# Mutations in a minibinder against Vibrio parahaemolyticus UreE

The target was the urease accessory protein UreE from Vibrio parahaemolyticus.

Target sequence: MIRFTQVINSEGRDNFTDRENCLIVCLTMDERTKSRLKVCLNNGDEAGLFLPRGTVLKEGDLLQAETGEIALVEAAEEVVSTAFTDDLLLLAKACYHLGNRHVPLQVELGWCRYLHDHVLDDMVKGLGLGVRVERAKYQPEPGAYGGSISGASHGHHHH

Starting minibinder sequence: QAYSDYFGPGDEPDAQELSLVVMDMIERNVESGKMSPEQAADAFREEYPEEYESFVRRYGGDNPRELMRAAASGELTSVEELQAFAKALELLSQ

The two are predicted to dock like this:
Amino acid sequence: MIRFTQVINSEGRDNFTDRENCLIVCLTMDERTKSRLKVCLNNGDEAGLFLPRGTVLKEGDLLQAETGEIALVEAAEEVVSTAFTDDLLLLAKACYHLGNRHVPLQVELGWCRYLHDHVLDDMVKGLGLGVRVERAKYQPEPGAYGGSISGASHGHHHH
Amino acid sequence: QAYSDYFGPGDEPDAQELSLVVMDMIERNVESGKMSPEQAADAFREEYPEEYESFVRRYGGDNPRELMRAAASGELTSVEELQAFAKALELLSQ
Repeated sequence: MIRFTQVINSEGRDNFTDRENCLIVCLTMDERTKSRLKVCLNNGDEAGLFLPRGTVLKEGDLLQAETGEIALVEAAEEVVSTAFTDDLLLLAKACYHLGNRHVPLQVELGWCRYLHDHVLDDMVKGLGLGVRVERAKYQPEPGAYGGSISGASHGHHHH
Repeated sequence: QAYSDYFGPGDEPDAQELSLVVMDMIERNVESGKMSPEQAADAFREEYPEEYESFVRRYGGDNPRELMRAAASGELTSVEELQAFAKALELLSQ
């Protein structure tokens, strides 16, 4: 079994030019928070993540195996709700109410995204936003300190 | 390979994390030839008899290679059983 033990730093990542031919590991948001995980590569092989404790992966990270193999991390598509509006204040209000409910939230210009939830969708529509349920990549804001959203103590604190 | 190489104090690994660690320990200690499958299963049974019996009952058999494969897959096993097996492998490898 291939064992990925490192995340390649920004300098090594910037120097890596063969992304089209590397292995790919496709991970949901929850899976990206795990430093010990059995994963399936795009070639059908199983591999193990044995990363430093507290590592949180993001789209575009490069993993290096003990044996030298390189894998690209891709965010898996998940069933999400994308809330959208042209009204900046309304979007800010929606993000506030979702955040107050401890919803992990991706926040972008003109829209936000959360894992699909019928009750949350109704609340957001009630505020006046459009909501689209779709399969898309989900990359929520780190919980203010880089870690606690998944429920396991994987994050770092910043104050 | 010590358990502390995989998990620090305060970690609460789930069954999937533990099954991966058990798989790694089996590859490094049993498939390498450092211990036999029978020695690994016997260590589990002797050190953690309640967890061993629970695992064998849930799996439906006691063949050492089959039990190790079941533990590494995470099927039909609990956090307590996987932790016990990992610790038994650690003790035997020391």

Every structure and outcome described here was predicted by computation, and none was measured.

## Step 1: Y6→D/L20→V

The double mutation Y6→D/L20→V was computed to be unfavorable. In the starting binder, loop residue Y6 made a backbone hydrogen bond to target R36 and lay against target F50, while L20, on helix 1, touched target M1, R36, L37, K38, G48 and F50. The mutant could not be placed reliably on UreE. Trading an aromatic ring for a carboxylate beside a phenylalanine may have been costly, but the two effects could not be separated. The starting design remained the parent.

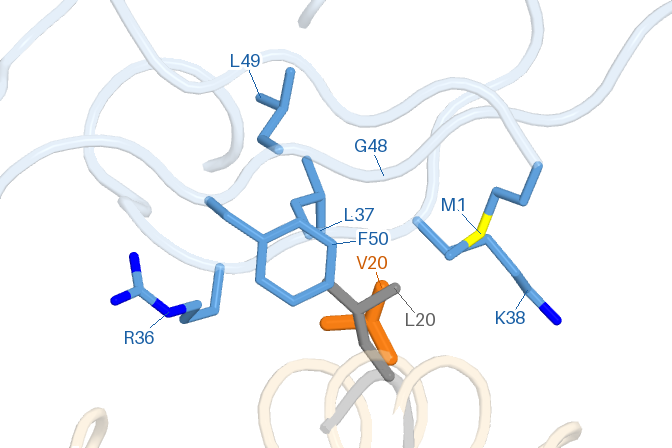
L20→V beside target M1, R36, L37, K38 and F50, with the old side chain gray, the new one orange and target residues blue. These views use one predicted model apiece and draw its polar contacts as dashes; the text follows the consensus of the predictions, so the two can differ.

## Step 2: L20→A

L20→A was computed to be favorable. Of the broad patch that leucine had covered, alanine touched only target L37. Elsewhere, binder Y6 came to rest against target R36, and binder Q16 gained a hydrogen bond to target K34 and contact with target L37. The smaller side chain probably let the helix settle so that its neighbors could engage. This design became the parent.

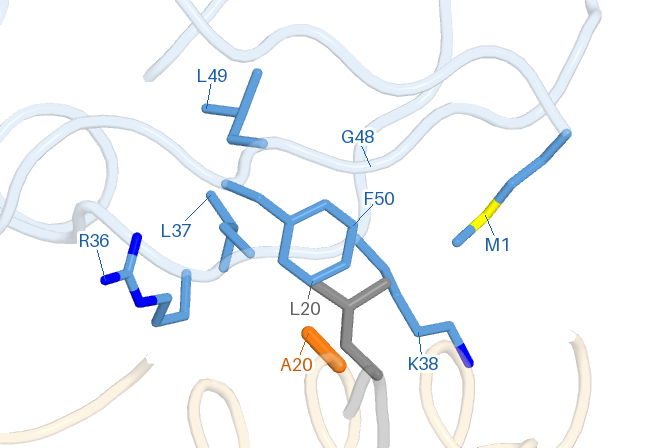
L20→A with target M1, R36, L37, K38 and F50.

## Step 3: Q83→E

The prediction for Q83→E was essentially neutral. Neither glutamine nor glutamate at this helix 5 position made lasting contact with UreE. Binder Q16 lost its contact with target L37, and binder E27 its contact with target M1, at no evident cost. The parent was kept.

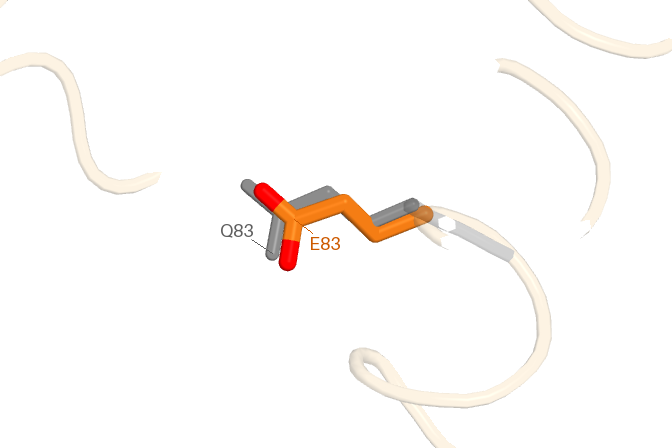
Q83→E, with no target residue near enough to be drawn.

## Step 4: G8→P/V30→I

Together, G8→P/V30→I were computed to be favorable. Binder G8 had only grazed target R53, whereas proline packed against it; position 30, on helix 1, stayed clear of the target with either residue. Binder F7 also met target R53, and binder E17 formed a salt bridge to it. Binder E27 exchanged packing against target M1 for a hydrogen bond to its backbone, while binder Y6 lost its packing against target R36, and binder Q16 its hydrogen bond to target K34.

Proline restricts the backbone and may have organized the loop around the arginine, although a contribution from the isoleucine could not be excluded. Both mutations were carried forward.

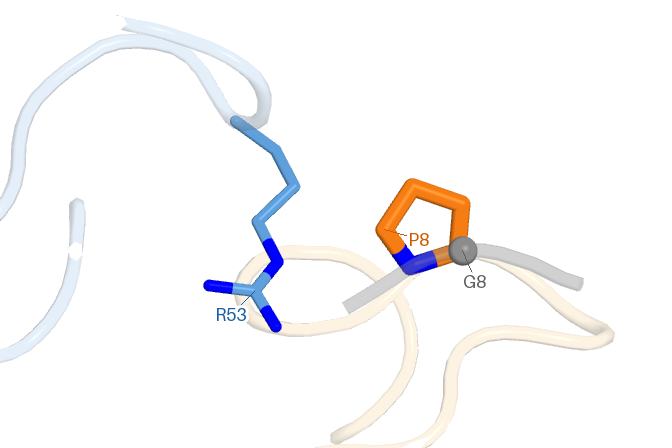
G8→P next to target R53.

## Step 5: P13→W

P13→W was computed to be strongly unfavorable. This loop proline had only brushed target R53, and with tryptophan no dependable binding arrangement emerged. So small a contact did not explain so large a loss; the proline may have shaped the loop, or the indole may have been too bulky. The mutation was dropped.

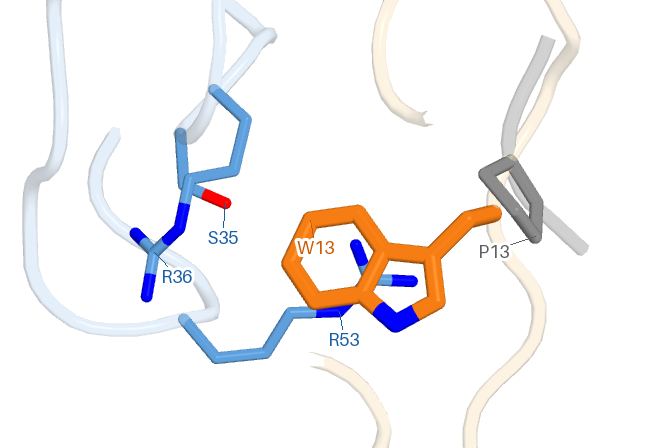
P13→W with target S35, R36 and R53.

## Step 6: A2→S/A20→L

The pair A2→S/A20→L came out strongly unfavorable in the computation. Loop position 2 had no persistent target contact before or after. Leucine again spread from target L37 onto M1, R36, K38, G48 and F50, and binder D5 gained a backbone hydrogen bond to target R36. However, the salt bridges from binder D11 to target R53 and from binder D14 to target K34 disappeared, as did the contact of binder F7 with target R53. Given step 2, leucine was the likelier cause, though serine was not tested alone. Neither was retained.

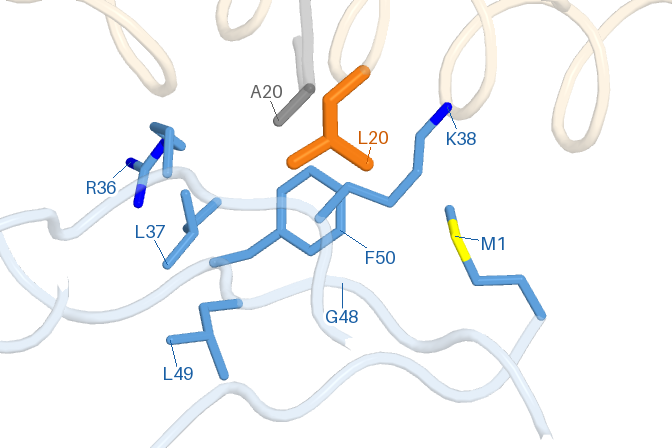
A20→L against target M1, R36, L37, K38 and F50.

## Step 7: D14→T

A large unfavorable effect was computed for D14→T. In the parent, this loop aspartate formed a salt bridge with target K34; the threonine variant had no well-defined position on the target. A neutral, branched side chain could not replace that charge pair, which suggested that the bridge helped anchor the loop. D14 stayed.

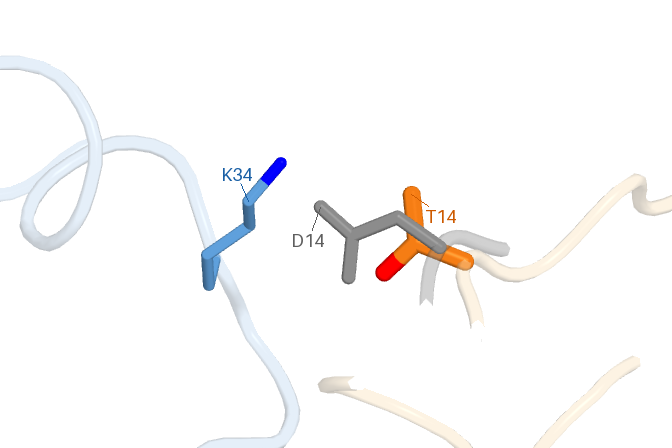
D14→T beside target K34.

## Step 8: M23→E

M23→E was computed to be unfavorable. Methionine, on helix 1, lay against target M1 and K38. Glutamate kept those contacts and added a salt bridge to K38, but it also brought negative charge close to target E46. Binder Q16 regained its hydrogen bond to target K34, and binder A20 reached target K38. Repulsion and the cost of partly burying a carboxylate plausibly outweighed these gains, and the parent was unchanged.

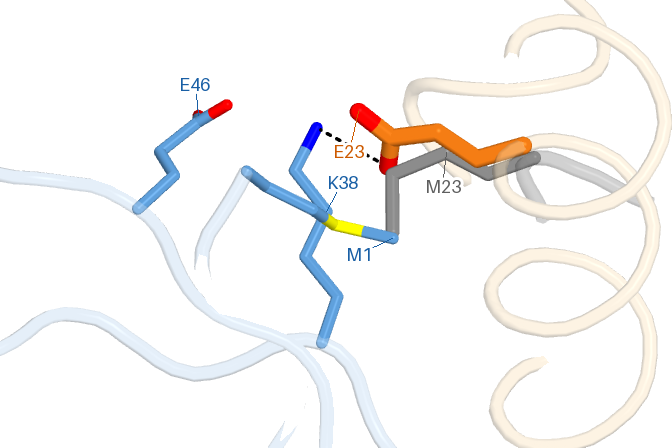
M23→E among target M1, K38 and E46.

## Step 9: P8→D

The computed effect of P8→D was unfavorable. Where proline had rested on target R53, aspartate instead touched and hydrogen-bonded to target H156, in the histidine-rich tail, and binder E12 met target H154. Binder F7 and E17 both lost their interactions with target R53, while binder Q16 and E27 reverted to contacts they had made before step 4. The tail was apparently a poor substitute for the grip around the arginine, so P8 remained.

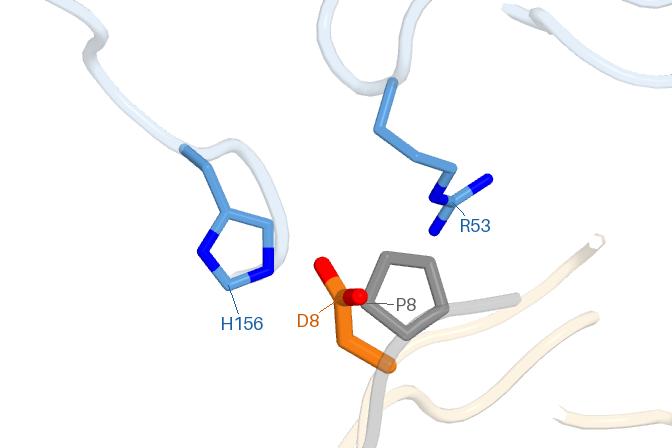
P8→D with target R53 and H156.

## Step 10: A20→I

A20→I was computed to be strongly unfavorable. Isoleucine extended beyond target L37 to cover the same patch as leucine. Binder E17 came away from target K34 and binder M23 from target K38, although binder D5, E12 and Q16 picked up target R36, H157 and K34, respectively. As a single mutation, it supported the inference that bulk here disturbed the seating of helix 1. Alanine was kept.

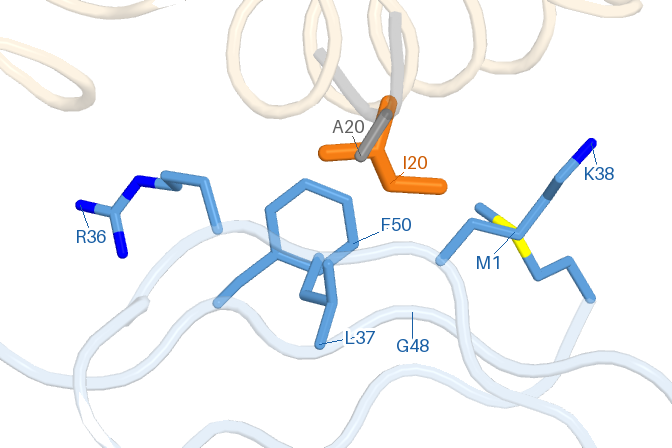
A20→I facing target M1, R36, L37, K38, G48 and F50.

## Step 11: E17→F/A20→M

For E17→F/A20→M, the computed outcome was strongly unfavorable. In the parent's first helix, E17 lay against target K34 and R36 and paired with target R53, while A20 touched target L37. No trustworthy complex was obtained for the mutant. It had both lost an acid facing basic residues and gained bulk at position 20, and either could have been responsible. Both mutations were discarded.

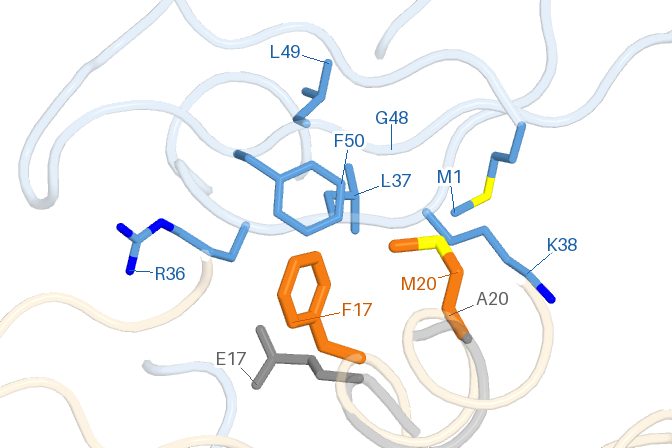
E17→F/A20→M, with the old binder laid onto the new pose, near target M1, R36, L37, K38 and F50.

## Step 12: A72→E

A72→E was computed to be slightly favorable. The alanine, on helix 4, had been in marginal contact with target K38, and glutamate found no stable partner. The contacts did not explain the gain, though extra negative charge may have suited this basic face of UreE at longer range. The mutant became the parent.

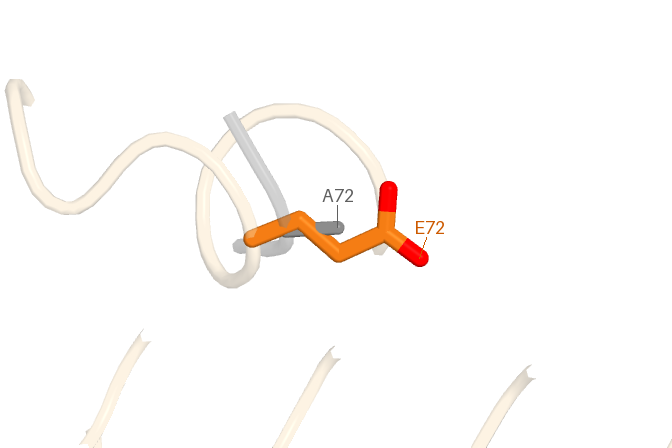
A72→E, with no target residue close enough to appear.

## Step 13: D11→E

D11→E was computed to be strongly unfavorable. Glutamate preserved the loop's salt bridge to target R53 and added packing against it, while binder E17 lost contact with target K34. These modest differences hardly accounted for the size of the effect. Perhaps the extra methylene forced the loop to shift to maintain the bridge. The parent kept D11.

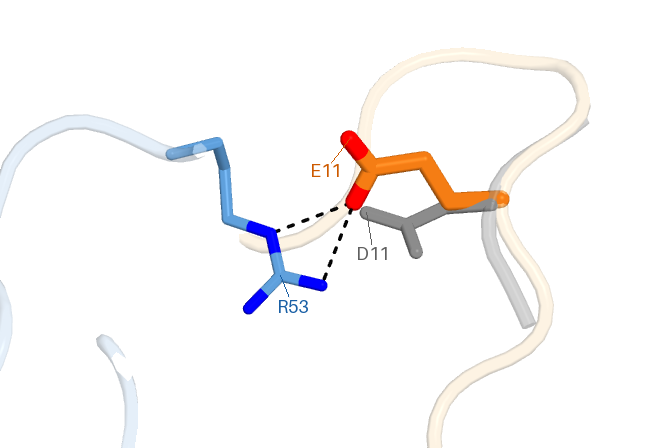
D11→E next to target R53.

## Step 14: M23→Q

M23→Q was computed to be slightly unfavorable. Glutamine retained methionine's contacts with target M1 and K38 and hydrogen-bonded to target K38 and E46. Binder Y6 also packed against target R36, and binder S19 hydrogen-bonded to target K38. The milder penalty than with glutamate was consistent with the absence of repulsion, but the new bonds may not have repaid the cost of removing water from an amide. Methionine was retained.

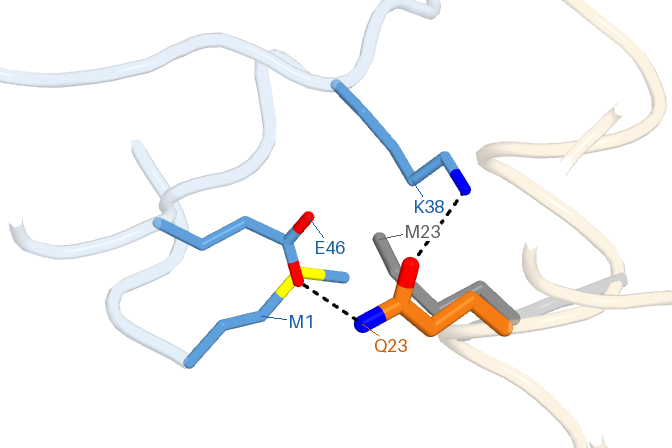
M23→Q among target M1, K38 and E46.

## The design with G8→P/L20→A/V30→I/A72→E

The best design came from step 12. It was computed to be far more favorable than the start, and its interface was predicted with moderate confidence.

Final minibinder sequence: QAYSDYFPPGDEPDAQELSAVVMDMIERNIESGKMSPEQAADAFREEYPEEYESFVRRYGGDNPRELMRAAESGELTSVEELQAFAKALELLSQ

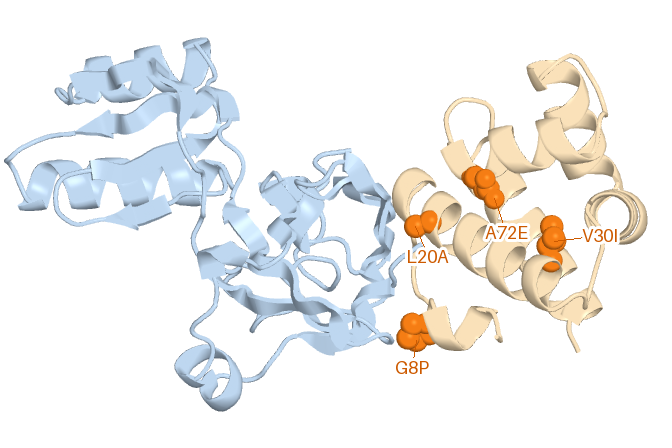
The final complex, with the target pale blue, the binder pale orange and side chains that differ from the start as orange spheres.

## What UreE wanted from a binder

The predictions favored an acidic loop and first helix set against a basic target surface. Binder D11 and E17 paired with target R53, and binder D14 with target K34, with aspartate preferred over the alternatives tried at 11 and 14. Binder D24 and E27 paired with target R3, and binder R28 with target E66, although these positions were never varied.

Packing came from the binder's aromatic Y6 and F7 against target F50, R36 and R53, and from binder V21 against target R36. Proline was preferred at binder positions 8 and 13, a small alanine at 20 over target R36 and L37, and nonpolar methionine at 23 against target M1 and K38.

The predictions disfavored bulk at 20, acids at 8 or 23, tryptophan at 13, a longer acid at 11 and neutral threonine at 14. Added contacts alone were a poor guide, since several unfavorable mutations made more of them at the mutated site.